Scientist: How does a small protein hold on to a surface that mixes greasy helical side chains with an exposed loop of backbone groups and positive charges? That is the problem at this site on the DNA-binding domain-containing methylated-DNA–protein-cysteine methyltransferase of Methylocucumis oryzae.

The target is: MVVSYLTTQVASLKVQHKNNVIVDVDWCFQSASDDSQPDNSKQITSLLQIQLNAHWQNPEVSIAIKLLRQGTPYQQSVWQALTTIPAGQTLTYAELAKRLNSSPRAVGNALRANPYPLFIPCHRIVAKNGLGGYCGELTGGFVDIKQQLLAFETRK

The starting binder, with 64 residues, is: SEDDIKKMSREELIELIKLLIDMLENVDDPNVLGYNNEEQKKKFRKTIIKLIVMMLKQLIKQSQ

Colleague: All structures and binding effects here are computed predictions, not measurements. The binder's first two helices lie against the target helix bearing Leu47 and Ile50, while its long loop and third helix meet the target loop around Lys66. Each candidate mutates the baseline, the best binder so far.

Scientist: Take Phe44Ala with Ile48Val. Both original residues, on the third helix, rest against target Ala64.

Colleague: Predicted binding is weaker. Ala44 still meets target Ala64, but Val48 only grazes it. Shrinking both probably leaves this patch underfilled.

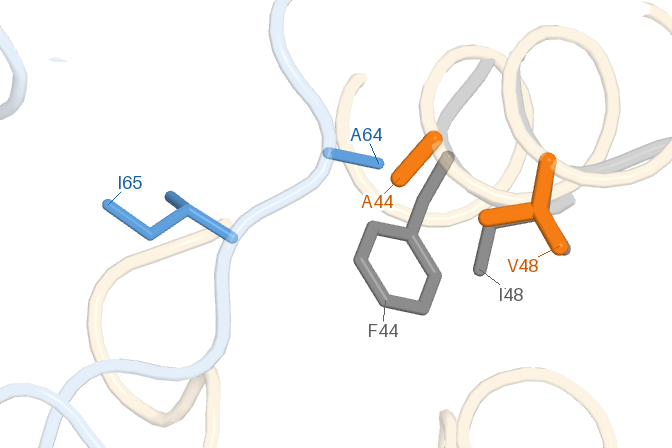
Phe44Ala and Ile48Val beside target Ala64 and Ile65, with old side chains gray, new ones orange and target residues blue. The close-ups each come from a single predicted structure, whose polar contacts are dashed; some don't hold up in repeat predictions, and the text doesn't count them.

Scientist: What about Asp4Gln with Leu19Phe? Asp4 touches target Ile50 and hydrogen-bonds to Asn53; Leu19, on the second helix, sits among target Asn20, Gln43, Ile44 and Leu47.

Colleague: This ranks lower. Gln4 keeps the same partners, and Phe19 also reaches target Asn40, so the contacts offer no clear explanation.

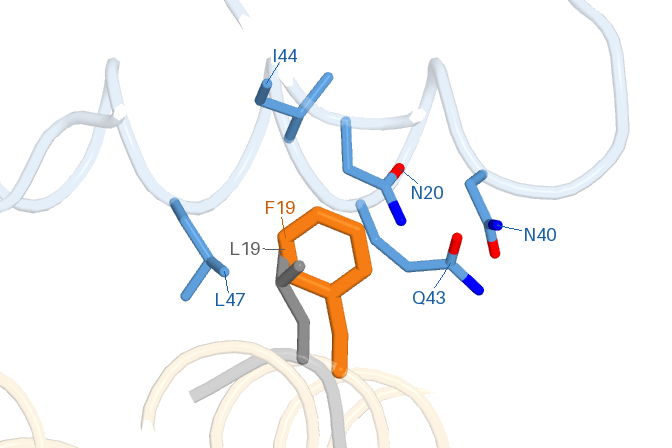
Leu19Phe among target Asn20, Asn40, Gln43, Ile44 and Leu47.

Scientist: And Leu19Ala with Leu33Thr? Loop residue Leu33 pairs its backbone with target Leu67 and also touches Arg69 and Gln76.

Colleague: The pair is predicted to impair binding. Ala19 hardly reaches the target helix, and Thr33 keeps the backbone pairing but loses target Gln76. Reduced nonpolar burial is a likely cause.

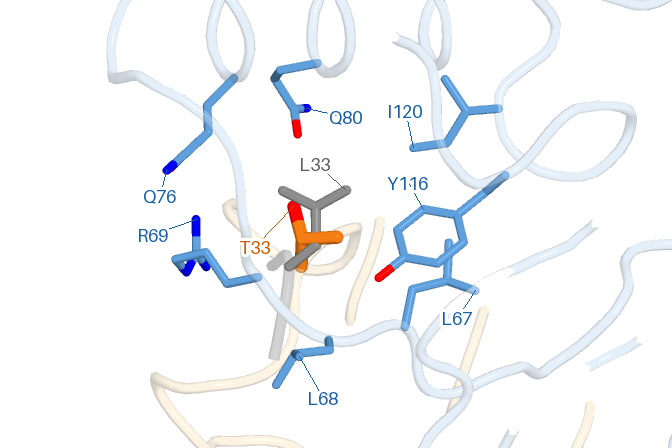
Leu33Thr near target Leu67, Arg69 and Gln76.

Scientist: Try Met23Glu with Val32Phe. Met23 contacts target Leu47, Ala64 and Lys66. Val32 leans on that lysine, and its backbone bonds to target Arg69.

Colleague: It ranks worse. Phe32 adds target Val21 and Leu67, while Glu23 retains only Lys66. A carboxylate may be poorly suited to the partly greasy spot methionine occupied.

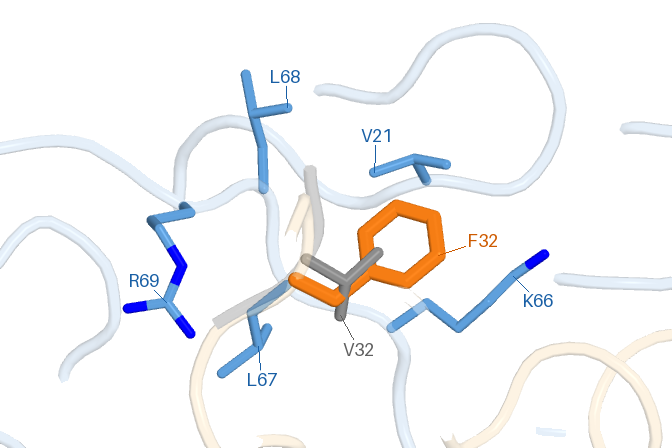
Val32Phe near target Val21, Lys66 and Leu67.

Scientist: What of Met23Gln with Gly34Asn? Gly34 only brushes target Arg69 and Gln80.

Colleague: Predicted binding is stronger, and this becomes the baseline. Gln23 hydrogen-bonds to the backbone of target Asn20 and Lys66, and Asn34 to that of target Ile65 and Leu67. Neutral amides can both donate and accept hydrogen bonds, which plausibly suits exposed backbone, though neither mutation can be credited alone.

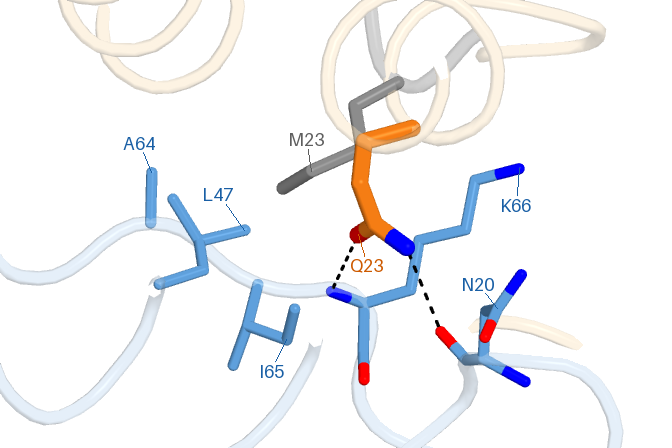
Met23Gln near target Asn20, Ile65 and Lys66.

Scientist: Consider Lys43Arg with Ile48Phe. Lys43 skims target Ser62, and Ile48 still rests on target Ala64.

Colleague: That ranks far lower. Arg43 makes only glancing contacts and Phe48 stays on target Ala64. Binder Phe44 loses target Ile65, and binder Thr47 its bond to target Ser62. The third helix may sit differently, but the size of the drop is unexplained.

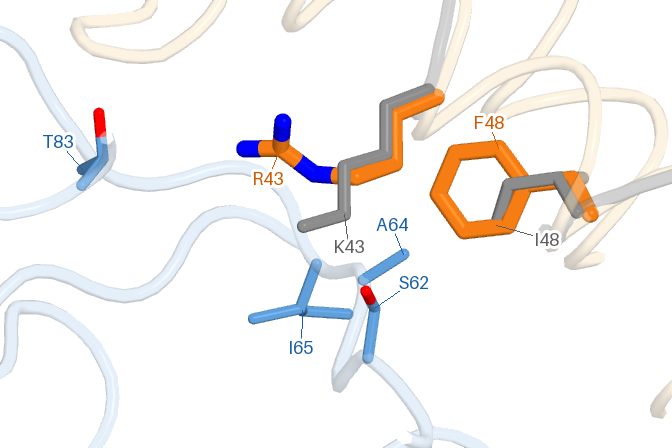
Ile48Phe and Lys43Arg with target Ser62, Ala64, Ile65 and Thr83.

Scientist: How about Leu16Pro with Leu33Asn? Leu16 lies against target Gln43 and Ser46, and Leu33 now also reaches target Tyr116.

Colleague: It is predicted to bind much worse. Pro16 touches target Gln43 and Leu47, but proline probably distorts the second helix. Asn33 gains a hydrogen bond to target Gln76 while giving up packing against Leu67 and Tyr116.

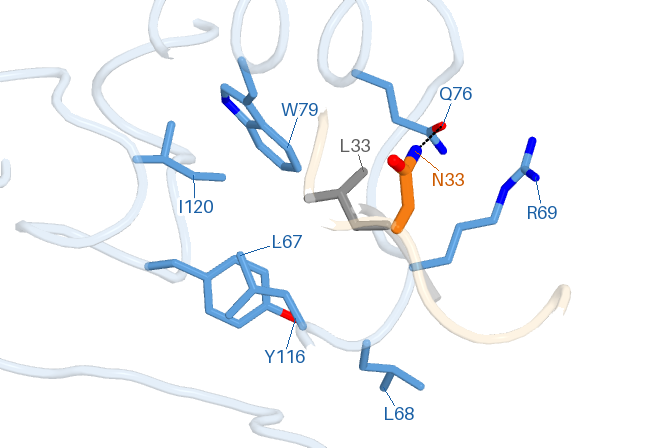
Leu33Asn near target Leu67, Arg69, Gln76 and Tyr116.

Scientist: And Val32Tyr with Phe44Glu? Val32 retains its hold on target Lys66 and Arg69, while Phe44 covers target Ala64 and Ile65.

Colleague: Predicted binding weakens. Tyr32 reaches target Val21 but loses the backbone bond to Arg69, and Glu44 makes only faint contact. Charge may be unwelcome on that nonpolar patch.

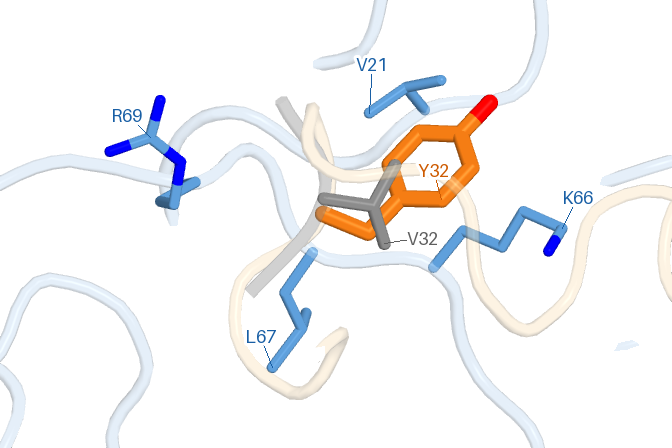
Val32Tyr near target Val21, Lys66 and Arg69.

Scientist: What happens with Asp22Ala and Gln23Lys? Both original residues hydrogen-bond to target Asn20 and Lys66.

Colleague: The candidate ranks far worse, and its placement is too uncertain to describe contacts. Removing an acid and adding a base beside target Lys66 could create repulsion.

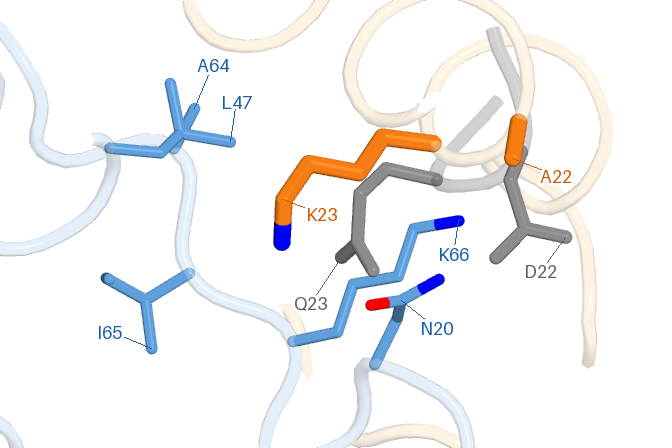
Gln23Lys and Asp22Ala with target Asn20 and Lys66.

Scientist: Take Val32Asn with Ile48Phe, replacing the valine against target Lys66 and the isoleucine against target Ala64.

Colleague: This ranks higher and is carried forward as the baseline. Phe48 spans target Ala64 and Ile65. Asn32 stays against target Lys66, which gains a salt bridge from binder Asp29 and a hydrogen bond from binder Asn31. A polar surround for the lysine and broader nonpolar cover may both help. Ile48Phe also accompanied the steep drop with Lys43Arg, so its effect alone is unknown.

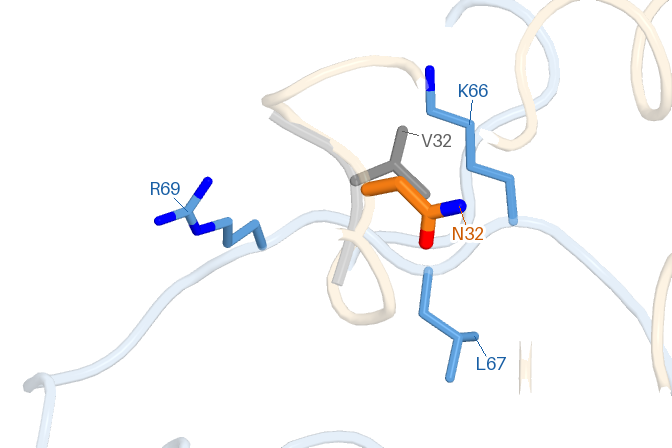
Val32Asn near target Lys66, Leu67 and Arg69.

Scientist: What about Gln40Ala with Phe48Gln? Gln40 touches target Thr83, and Phe48 has that Ala64–Ile65 patch.

Colleague: Predicted binding is much weaker. Ala40 has no lasting contact, Gln48 loses target Ile65, and the binder loop's bonds to target Gln80 and Thr83 disappear. The third helix probably loses support at both positions.

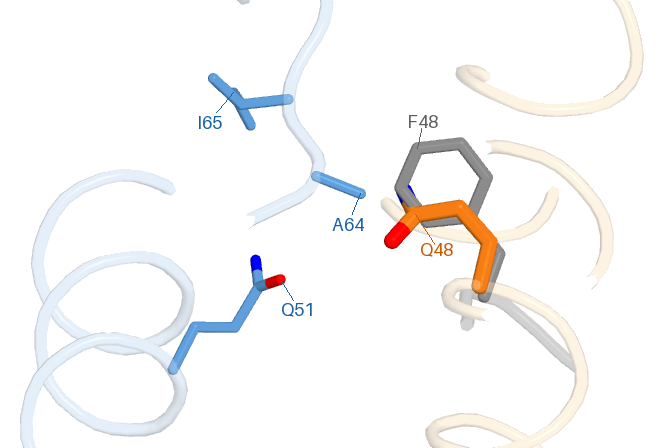
Phe48Gln near target Gln51, Ala64 and Ile65.

Scientist: And Ser1Leu with Asn37Ile? Ser1 pairs its backbone with target Ile50 and touches Ala54. Asn37 lies against target Gln80 and hydrogen-bonds to Thr83.

Colleague: It ranks lower. Leu1 makes only slight contact, and Ile37 keeps target Gln80 but cannot hydrogen-bond through its side chain. The added grease apparently fails to repay the lost bonds.

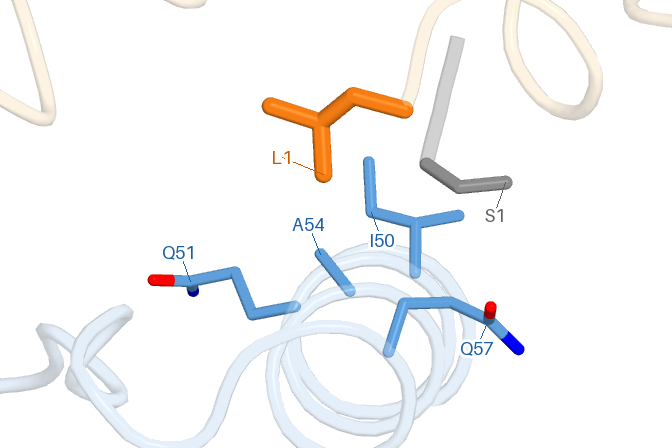
Ser1Leu near target Ile50 and Ala54.

Scientist: Consider Leu19Phe with Phe44Pro. Leu19 still nestles by target Ile44 and Leu47, and Phe44 by target Ala64 and Ile65.

Colleague: They are predicted to impair binding severely, and no reliable bound arrangement emerges. Proline may disrupt the third helix, though Phe19 could contribute too.

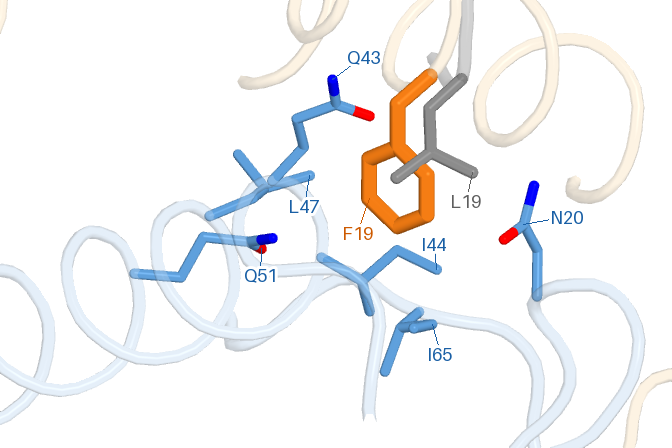
Leu19Phe with target Asn20, Gln43, Ile44 and Leu47.

Scientist: How does Leu19Met fare with Lys43Gln? Leu19 has those same neighbors, and Lys43 now has no consistent target partner.

Colleague: It ranks much worse. Met19 keeps leucine's contacts and Gln43 just brushes target Ser62, yet the binder loop loses bonds to target Lys66, Gln80 and Thr83. The effect may be indirect; local contacts do not account for it.

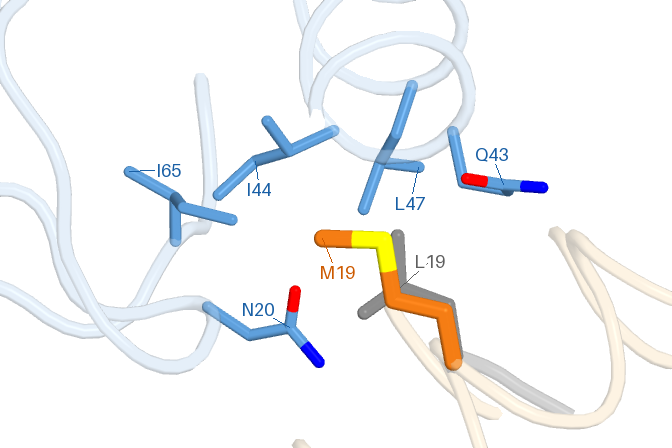
Leu19Met among target Asn20, Gln43, Ile44 and Leu47.

Scientist: Try Asn26Trp with Gln40Leu. Asn26 grazes target Lys66, and Gln40 rests on target Thr83.

Colleague: The candidate is predicted to bind far worse. Leu40 keeps its partner and Trp26 lies against target Val21 and Lys66, but binder Asp29 and Asn31 lose their bonds to that lysine. The large ring may crowd them out.

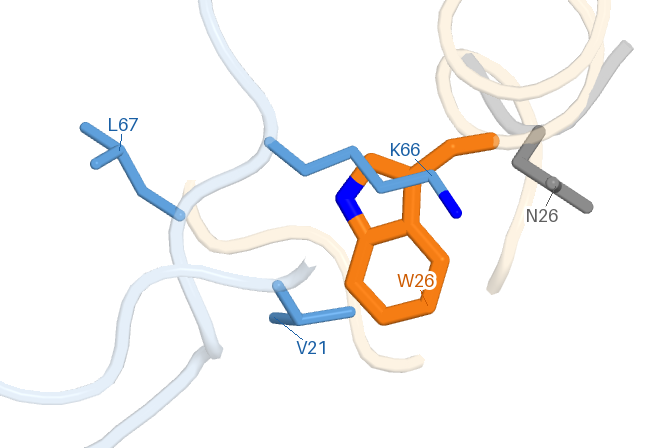
Asn26Trp near target Val21 and Lys66.

Scientist: What of Leu20Met with Asn37Asp? Leu20 contacts target Leu47, and Asn37 holds target Gln80 and Thr83.

Colleague: Predicted binding is weaker. Met20 keeps its contact, but Asp37 drifts from both partners, and binder Asp29 loses its salt bridge. Aspartate lacks the amide's hydrogen-bond donor, which may matter here.

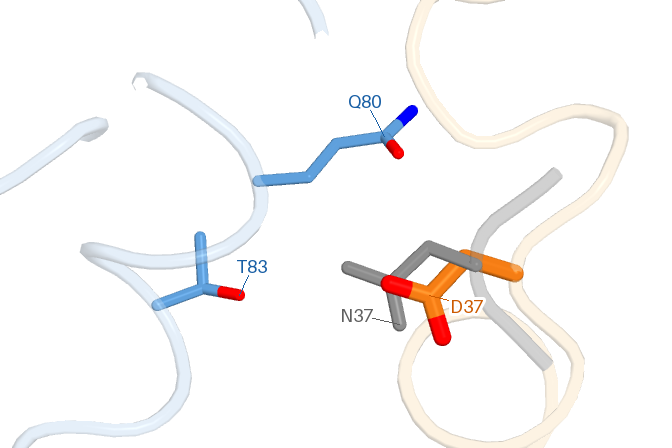
Asn37Asp near target Gln80 and Thr83.

Scientist: And Leu20Ile with Phe44Asn, changing the leucine on target Leu47 and the ring on target Ala64 and Ile65?

Colleague: The ranking is about level, so the baseline stays. Ile20 keeps target Leu47, and Asn44 keeps Ala64 but not Ile65. The ring at 44 seems dispensable here, perhaps because binder Phe48 covers the same patch.

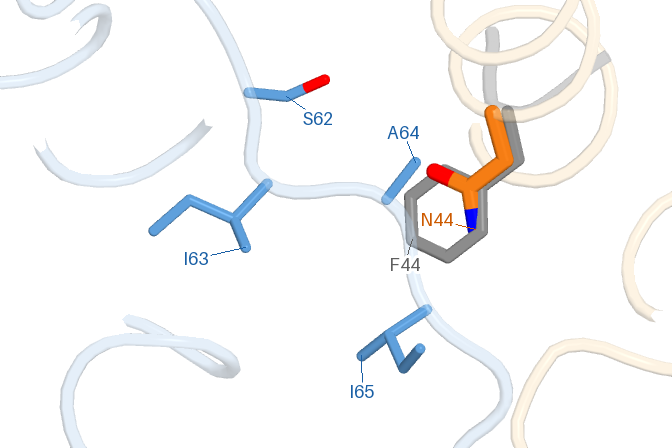
Phe44Asn near target Ala64 and Ile65.

Scientist: Take Asp29Trp with Asn37Ser. Asp29 forms the salt bridge to target Lys66, and Asn37 bonds to target Thr83.

Colleague: This ranks far lower. Trp29 settles against target Val21 and Leu68, binder Asn31 and Asn32 lose target Lys66, and Ser37 finds no stable partner. Polar anchoring probably suffers at both ends of the binder loop.

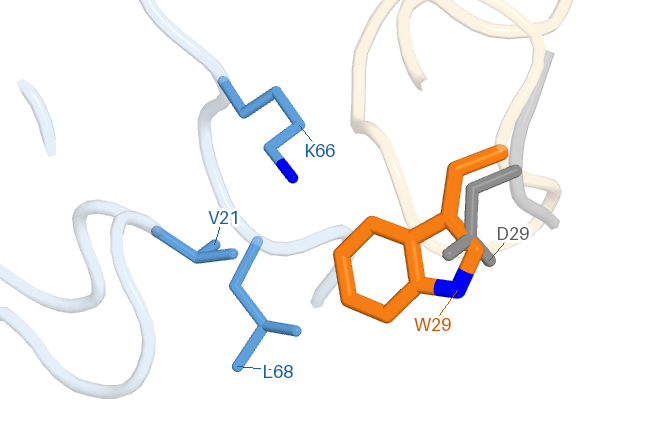
Asp29Trp near target Val21, Lys66 and Leu68.

Scientist: What about Asn26Gly with Asn36Asp? Asn26 only skims target Lys66, and the backbone of Asn36 bonds to target Gln80.

Colleague: Predicted binding is essentially unchanged, and the baseline stands. Gly26 remains marginal. Asp36 keeps the backbone bond and adds a salt bridge to target Arg69, perhaps worth little if exposed to water.

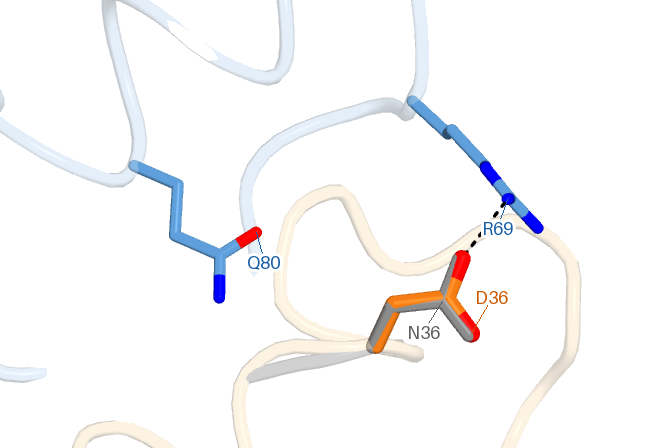
Asn36Asp near target Arg69 and Gln80.

Scientist: Which design comes out best overall?

Colleague: The one carrying Met23Gln, Gly34Asn, Val32Asn and Ile48Phe. It ranks far higher than the start, with a confidently predicted interface.

Its sequence is: SEDDIKKMSREELIELIKLLIDQLENVDDPNNLNYNNEEQKKKFRKTFIKLIVMMLKQLIKQSQ

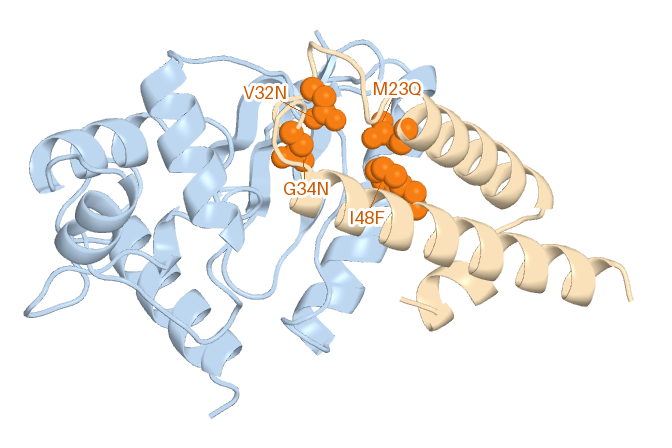
The final complex, with the target pale blue, the binder pale orange and side chains that differ from the start as orange spheres.

Scientist: So what does this target want from a binder?

Colleague: Mutations came in pairs, so individual preferences are inferences. The predictions favor nonpolar side chains at binder positions 16, 19 and 20 against the helix around target Leu47, with leucine at 19. They favor Leu33 against target Leu67 and Tyr116, and Phe48 over target Ala64 and Ile65, with some latitude at 44.

Around target Lys66 they favor polar groups: Gln23 for the backbone, Asp29 for the charge, and Asn31 and Asn32 alongside. Asn34, which arrived with Gln23, belongs in that favored set, as do Asn37 and Gln40 facing target Thr83.

They argue against helical prolines, bulky aromatics at 26, 29 or 32, charge at 23, and trimming the leucines at 19 and 33. Binder Lys43 also seems best left alone, despite making so little contact.